The target is FAD assembly factor SdhE from Rhodospirillales.

Target sequence: MTRADTPPSSPDGLPPDGPTREARVKRLKFRSGHRGTKELDILFGAFAERHLDGMAAAELDAFERLLDLPDLEVYDWISGAAEPPAGPVGALVARIRAFRFRPEV

Starting binder, an 83-residue minibinder: GRRERVRRLRELEREARRLLAEGSEERAFAALILILAFRASARRAAREPGADPEFIALARRIREELFEEFEREMAEAERRARQ

The two are predicted to dock like this:
Amino acid sequence: MTRADTPPSSPDGLPPDGPTREARVKRLKFRSGHRGTKELDILFGAFAERHLDGMAAAELDAFERLLDLPDLEVYDWISGAAEPPAGPVGALVARIRAFRFRPEV
Amino acid sequence: GRRERVRRLRELEREARRLLAEGSEERAFAALILILAFRASARRAAREPGADPEFIALARRIREELFEEFEREMAEAERRARQ
Repeated sequence: MTRADTPPSSPDGLPPDGPTREARVKRLKFRSGHRGTKELDILFGAFAERHLDGMAAAELDAFERLLDLPDLEVYDWISGAAEPPAGPVGALVARIRAFRFRPEV
Repeated sequence: GRRERVRRLRELEREARRLLAEGSEERAFAALILILAFRASARRAAREPGADPEFIALARRIREELFEEFEREMAEAERRARQ
């Protein structure tokens, strides 16, 4: 007979995961603008400010993986000097290239 | 050869300058993608056997000049937006 009305952890029922997601997004935005290459910092910083808040967790995972990769490989992909990998990281590279860019390089 | 590589580099330079001259944030970001190509070209040329230091220096100098112009255009675009 324990239906004890154990009150929910919070009256609106929201789990505490929201602050963790917000903290993750905030950290990823910071990392995006501090990669260490001026052009990439500006490009990734602008992209992150517009898009990270709307990304699902799997996309954030892929974005975080992209931020962990060396700048030398990333700028070869962004500039078109090399083909990006297949999969979610490559899809993000394509989105970043398309992010205010029209001519192919 | 070297003349062909320089010609292609100068074509990219002209395109990046054209995009920057349009004065919009969208075009400036498109130019930023091209500016990254100069870093990639210099890096690739530096790793090749028989590296060409004049080509490498040219690509690096163009990148520096274009990035300075990019920064000026972004500052001007921001000023117009607040205006």

Every structure and binding outcome here is a computed prediction, and none has been tested in the lab.

## Mutant 1: L32->I and I35->Q

The first mutant pairs two swaps in the binder's second helix, L32->I and I35->Q, and predicted binding is reduced. In the starting design, L32 rests against the target's E39, I42 and L43, while I35 also leans on E39. The mutant has no reliable docked pose, so its contacts cannot be read.

Isoleucine branches closer to the backbone than leucine does, and glutamine puts a polar amide where there was only hydrocarbon. Either could disturb the fit, but the pair cannot tell us which. The starting design remains the parent sequence, the best so far and the base for the next swap.

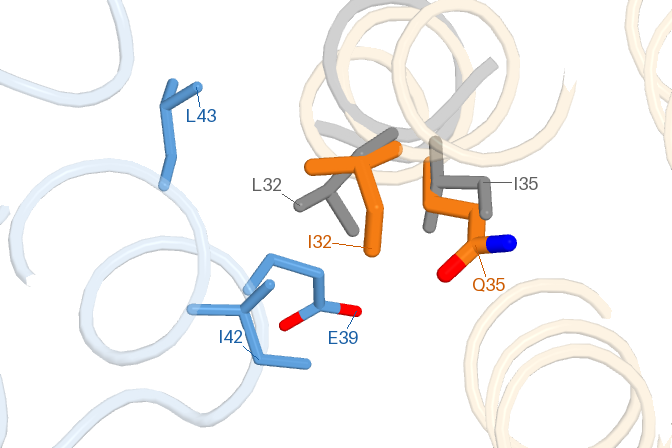
L32->I and I35->Q beside target E39, I42 and L43, with old side chains in gray, new ones in orange and target residues in blue. The close-ups each come from a single predicted structure, whose polar contacts are dashed; the text counts only contacts that most of the models share.

## Mutant 2: F67->E

Predicted binding is reduced by F67->E, in the binder's third helix. The parent's phenylalanine lies against target K38, E39 and I42, whereas the glutamate version yields no trustworthy pose.

Lysine and glutamate carry their charges at the ends of hydrocarbon stems, so even a charged patch can offer a ring something to lie on. The swap probably gives up that packing, and it may bring an acid too near the target's E39. F67 stays.

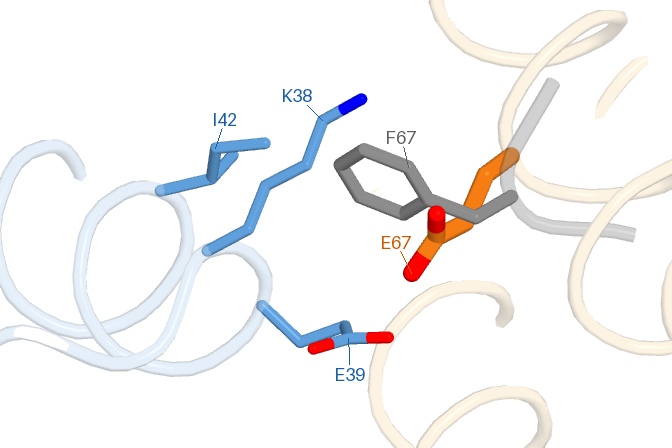
F67->E with target K38, E39 and I42.

## Mutant 3: S41->R

With S41->R in the second helix, predicted binding is essentially unchanged. Neither the serine nor the much longer arginine makes lasting contact with the target. A new charge with no partner in reach presumably has little to offer, and the parent sequence is kept.

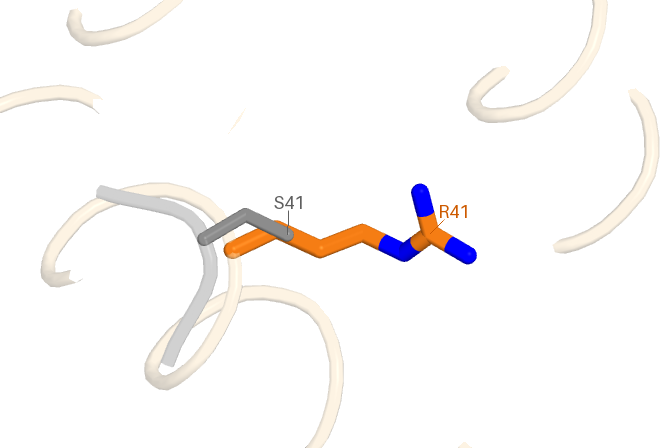
S41->R, with no target residue near enough to be drawn.

## Mutant 4: I33->H and L36->M

Two second-helix swaps, I33->H and L36->M, arrive together, and predicted binding is greatly improved. The binder's I33 simply packs against target L43 and F101. Histidine keeps L43, reaches R97 and R100, and forms hydrogen bonds with R100 and the backbone of F99. At position 36, methionine holds on to target E39 and Y75 while trading L40 for I78.

Elsewhere, the binder's F29 picks up target F101. Some packing also disappears: binder E26 with target R100, binder R39 with target T37, and binder A40 with target Y75.

The chemistry is plausible for both swaps. Histidine can pack like a ring while bonding to the exposed backbone of a target loop, and flexible, unbranched methionine can follow an uneven surface. Neither is tested alone, so the credit belongs to the pair. This mutant becomes the parent sequence.

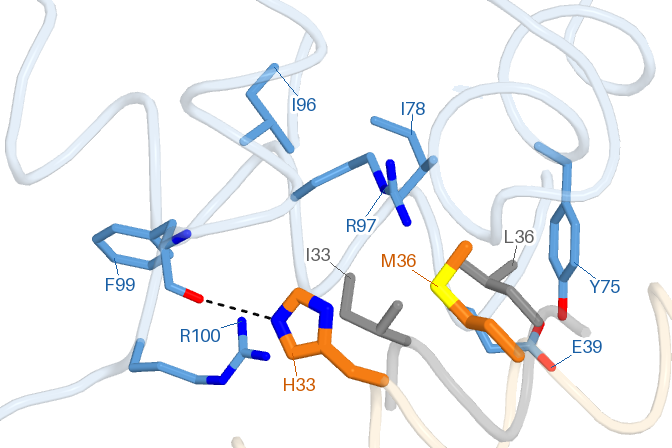
I33->H and L36->M among target E39, Y75, I78, I96, R97, F99 and R100.

## Mutant 5: L32->M and H33->K

Combining L32->M with H33->K leaves predicted binding reduced. Methionine at binder position 32 touches the same target residues as the leucine, E39 and I42. The change at 33 is more visible: lysine makes a hydrogen bond to the backbone of target R97, but lacks histidine's packing and its bonds to F99 and R100.

The binder's E25 and E26 gain salt bridges to target R102 and R100, respectively, while its F29 slips off target A46. The new charge pairs evidently do not make up the difference. Losing the histidine is the likelier cause, although M32 cannot be cleared. Neither swap is kept.

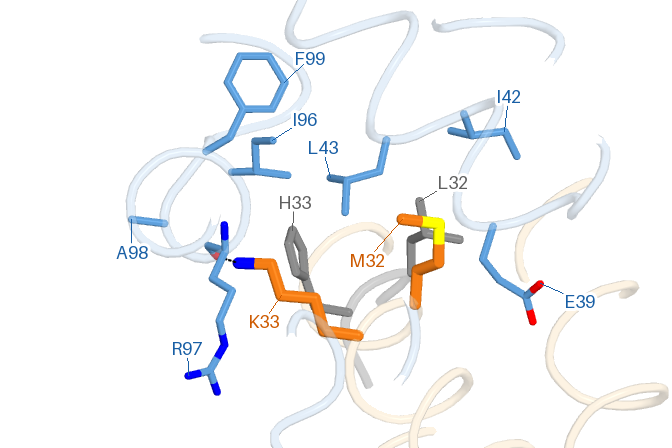
L32->M and H33->K near target E39, I42, L43, I96, R97 and F99.

## Mutant 6: F67->K

When the third helix receives F67->K, predicted binding is reduced. The ring spans target K38, E39 and I42, but lysine touches only E39 and forms no salt bridge with it. The binder's R43 adds packing on target D76, and its R63 adds a hydrogen bond to target Y75, without rescuing the mutant.

With both an acid and a base faring worse here, broad nonpolar contact seems to matter more than charge. The parent keeps its phenylalanine.

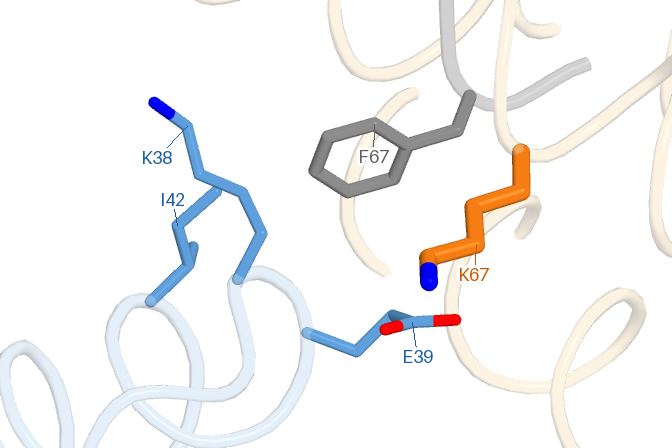
F67->K against target K38, E39 and I42.

## Mutant 7: R63->K

R63->K, also in the third helix, leaves predicted binding about the same. The binder's arginine forms a salt bridge with target E39, and so does the lysine. What seems useful is a positive charge on a long side chain, which either residue supplies. With nothing gained, R63 is retained.

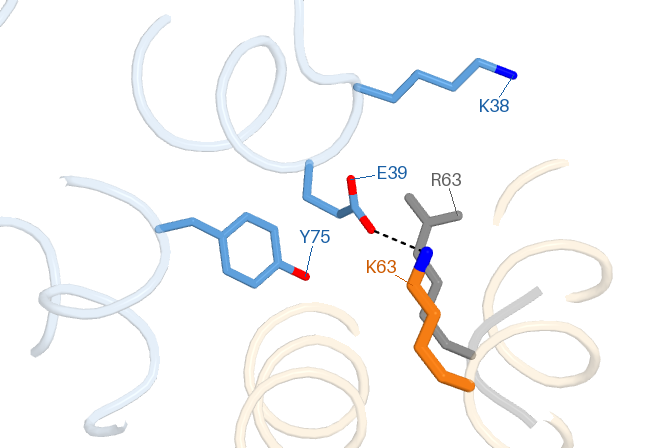
R63->K with target K38, E39 and Y75.

## Mutant 8: R39->L

Predicted binding is improved by R39->L in the binder's second helix. The arginine packs against target Y75, and leucine does the same, so the contacts alone do not explain the gain.

One possibility is that this spot needs only a nonpolar surface. Arginine has no salt bridge to the target here, and leucine can cover the tyrosine without bringing a charge or a long, mobile chain into the interface. L39 joins H33 and M36 in the parent sequence.

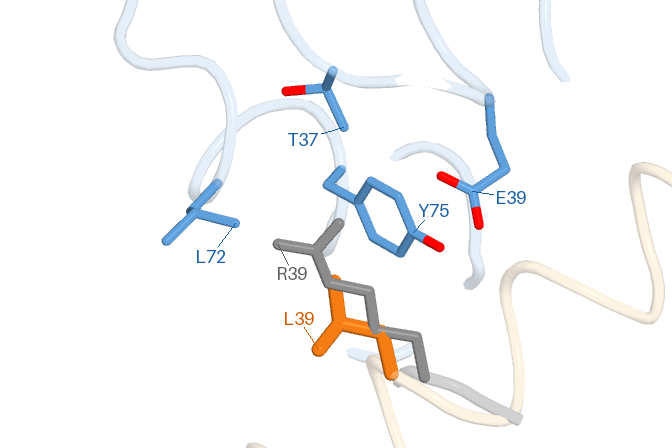
Binder R39->L alongside target T37, E39, L72 and Y75.

## Mutant 9: I35->V and F67->W

This mutant carries I35->V in the second helix and F67->W in the third, and its predicted binding is sharply reduced. In the parent, both binder residues touch target E39, with F67 also covering K38 and I42. After the swaps, no dependable pose emerges.

Valine might leave a gap, or tryptophan might be too bulky for the space that phenylalanine fills. The effects cannot be separated, but keeping both positions hydrophobic is not enough. Both swaps are dropped.

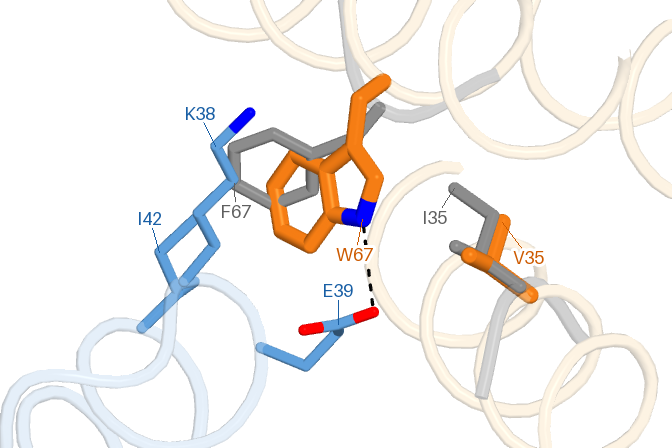
I35->V and F67->W around target K38, E39 and I42.

## Mutant 10: F67->E

F67->E returns, now on the parent containing H33, M36 and L39, and predicted binding is reduced by a wide margin. This time there is a pose to inspect. The glutamate still touches target K38 and E39, but it loses I42 and sets its negative charge close to that of E39. The binder's R43 gains a contact with target Y75.

Lost hydrophobic packing, compounded by repulsion, would fit this result and the earlier charged swaps at this position. F67 remains in place.

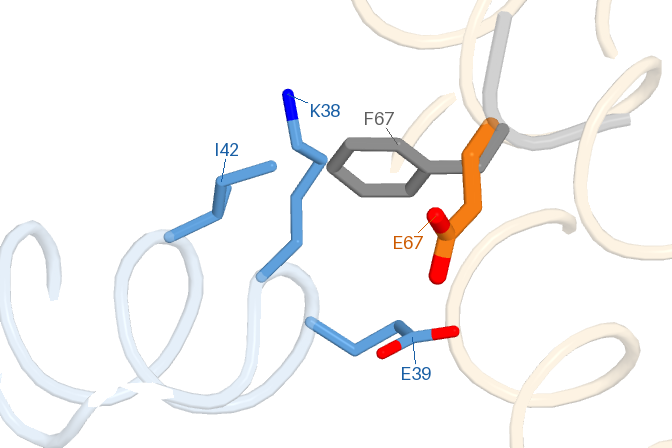
F67->E next to target K38, E39 and I42.

## Mutant 11: H33->W

After H33->W in the second helix, predicted binding is reduced. Tryptophan keeps the contact with target L43, extends to I78, R97 and R102, and forms a hydrogen bond to the backbone of F101. It gives up histidine's bonds to R100 and the F99 backbone. Nearby, binder A30 and L34 gain packing on target F101 and P103, while binder F29 loses target F99.

A bigger ring reaches farther, but it appears to change how the target's loop sits against the helix. Histidine's compact shape and particular hydrogen bonds may suit that loop better, and it stays in the parent.

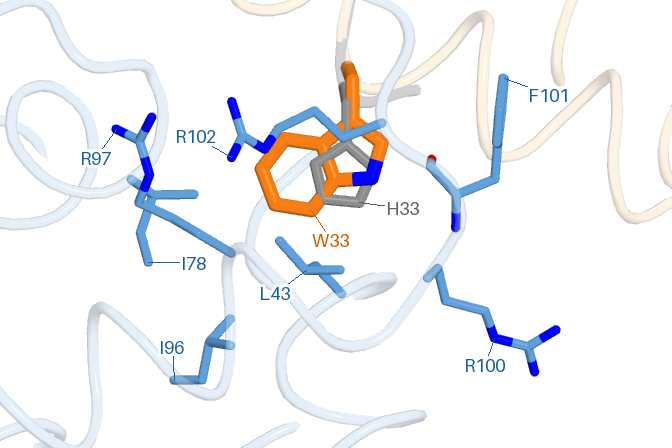
H33->W surrounded by target L43, I78, I96, R97, R100, F101 and R102.

## Mutant 12: E26->K

The charge reversal E26->K, near the start of the second helix, greatly reduces predicted binding. The parent's glutamate only grazes target F101, so it looks dispensable. Lysine, however, places a positive charge near target R102.

This target loop also carries R100, and repulsion from such a basic stretch is a reasonable explanation. A residue can matter through its charge even when it makes little direct contact. E26 is kept.

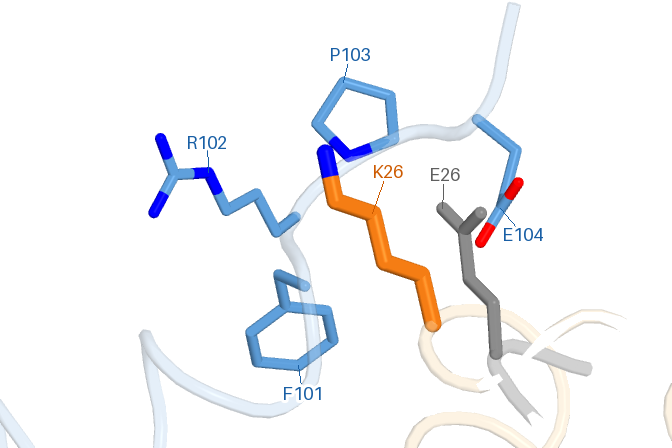
E26->K near target F101, R102, P103 and E104.

## Mutant 13: M36->K

Predicted binding is strongly reduced with M36->K in the second helix. The binder's methionine nestles against target E39, Y75 and I78, while the lysine mutant cannot be placed on the target with confidence.

The two side chains are similarly long and flexible, but lysine ends in a charge that is costly to remove from water. The nearby E39 apparently cannot compensate in a site that accepts nonpolar leucine and methionine. The parent sequence stands.

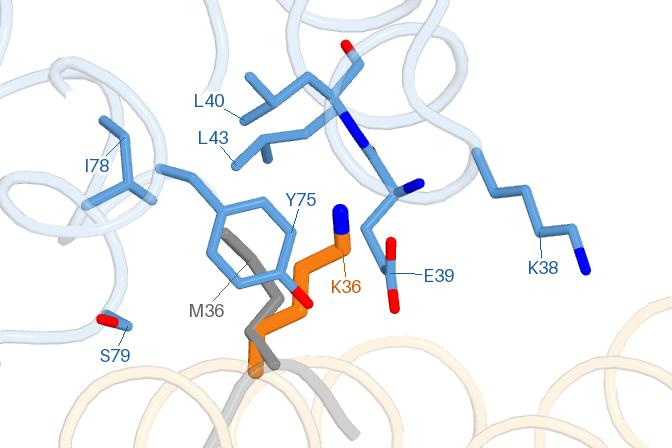
M36->K, overlaid on the parent's pose, with target K38, E39, L40, L43, Y75, I78 and S79.

## Mutant 14: A30->S

A30->S adds a hydroxyl to the second helix, and predicted binding is improved. In the current parent, the alanine has no consistent contact with the target. Serine forms hydrogen bonds to the backbone of target R100 and R102 and packs against F101.

Other binder residues gain contacts too. E25 makes a salt bridge with target R100, R27 bonds to the backbone of target R102, and M36 touches target L40. Serine is probably small enough to let the loop come close while giving its backbone a polar partner. S30 is carried into the parent sequence.

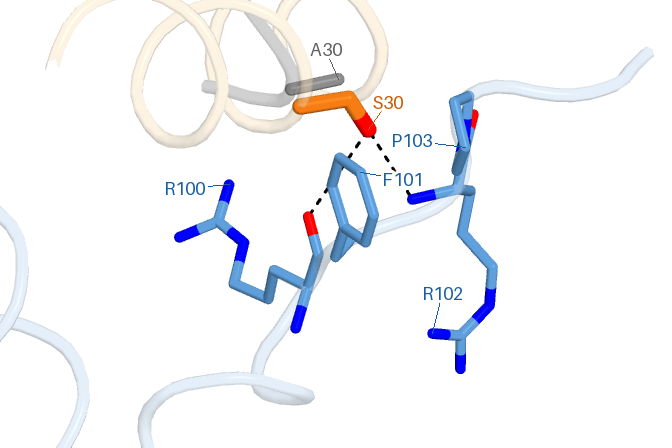
A30->S beside target R100, F101, R102 and P103.

## Mutant 15: H33->L and R43->S

With H33->L and R43->S together in the second helix, predicted binding is heavily reduced. In this parent, H33 packs on target L43, R97 and F101 and bonds to the backbone of R97 and F99. Farther along the helix, the binder's R43 lies against target L72 and forms a salt bridge with D76. The mutant gives no credible pose.

Leucine's side chain cannot make hydrogen bonds, and serine is too short and uncharged to stand in for arginine. Either loss, or both, could be responsible, and neither swap is adopted.

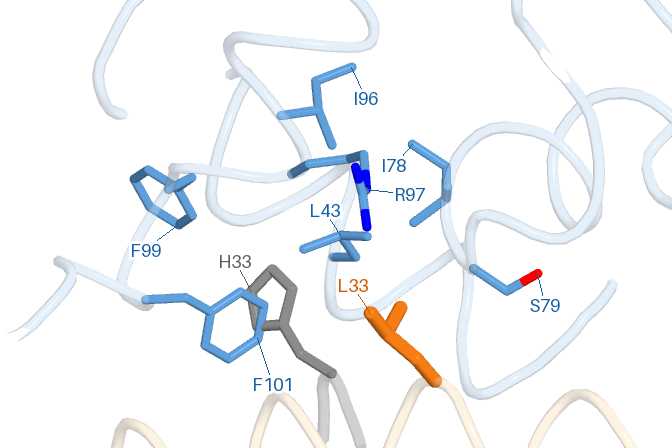
H33->L with target L43, I78, S79, I96, R97, F99 and F101.

## Mutant 16: R18->M and M36->W

R18->M in the first helix is paired with M36->W in the second, and predicted binding is much reduced. The binder's R18 only brushes target P103, whereas M36 is packed among target E39, L40, Y75 and I78. The prediction does not settle on a convincing complex for the mutant.

Crowding by a large, rigid tryptophan is the more obvious suspect, though R18->M is not tested separately and may contribute. The parent is left as it is.

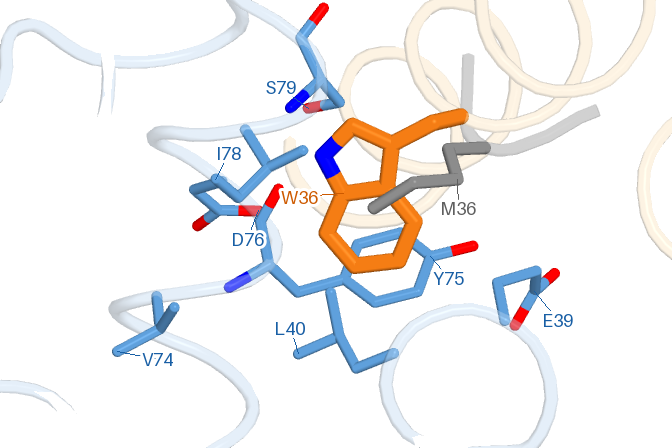
M36->W, overlaid on the parent's pose, with target E39, L40, V74, Y75, D76, I78 and S79.

## What the predictions favor

The best design overall is mutant 14, which differs from the start by A30->S, I33->H, L36->M and R39->L. Its interface is modelled with confidence, and its predicted binding is greatly improved over the starting design.

Final sequence: GRRERVRRLRELEREARRLLAEGSEERAFSALHLIMAFLASARRAAREPGADPEFIALARRIREELFEEFEREMAEAERRARQ

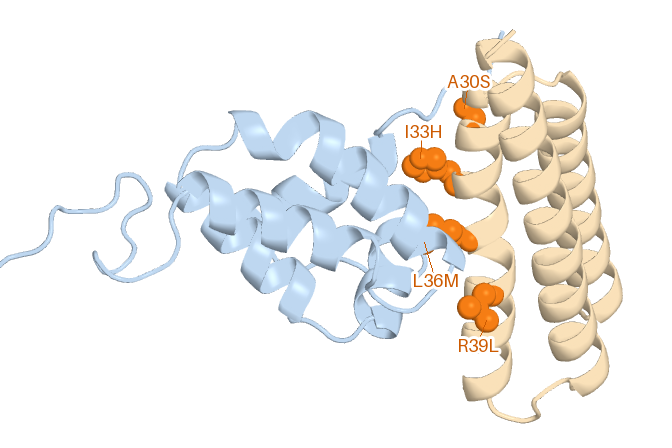
The whole final complex, with the target in pale blue, the binder in pale orange and side chains that differ from the start as orange spheres.

Against the target's helices, the predictions favor well-fitted nonpolar side chains. Binder F29, L32, I35, F67 and F70 together cover the surface around target E39 and I42. Flexible M36 reaches target L40, Y75 and I78, and leucine is preferred to arginine at binder position 39, against Y75.

Along the target's C-terminal stretch, from R97 to R102, they favor compact residues that can hydrogen bond to the backbone: serine at binder position 30 and histidine at 33. Charges complete the modelled interface where they have partners. Binder E25 and E26 pair with target R100, binder R43 with target D76, and either arginine or lysine at binder position 63 with target E39.

The predictions argue against a charge at binder position 36 or 67, a positive residue at 26, and tryptophan at 33. Tryptophan at 36 or 67 and the swaps tried at 32 and 35 also look unpromising, though they appear only in double mutants.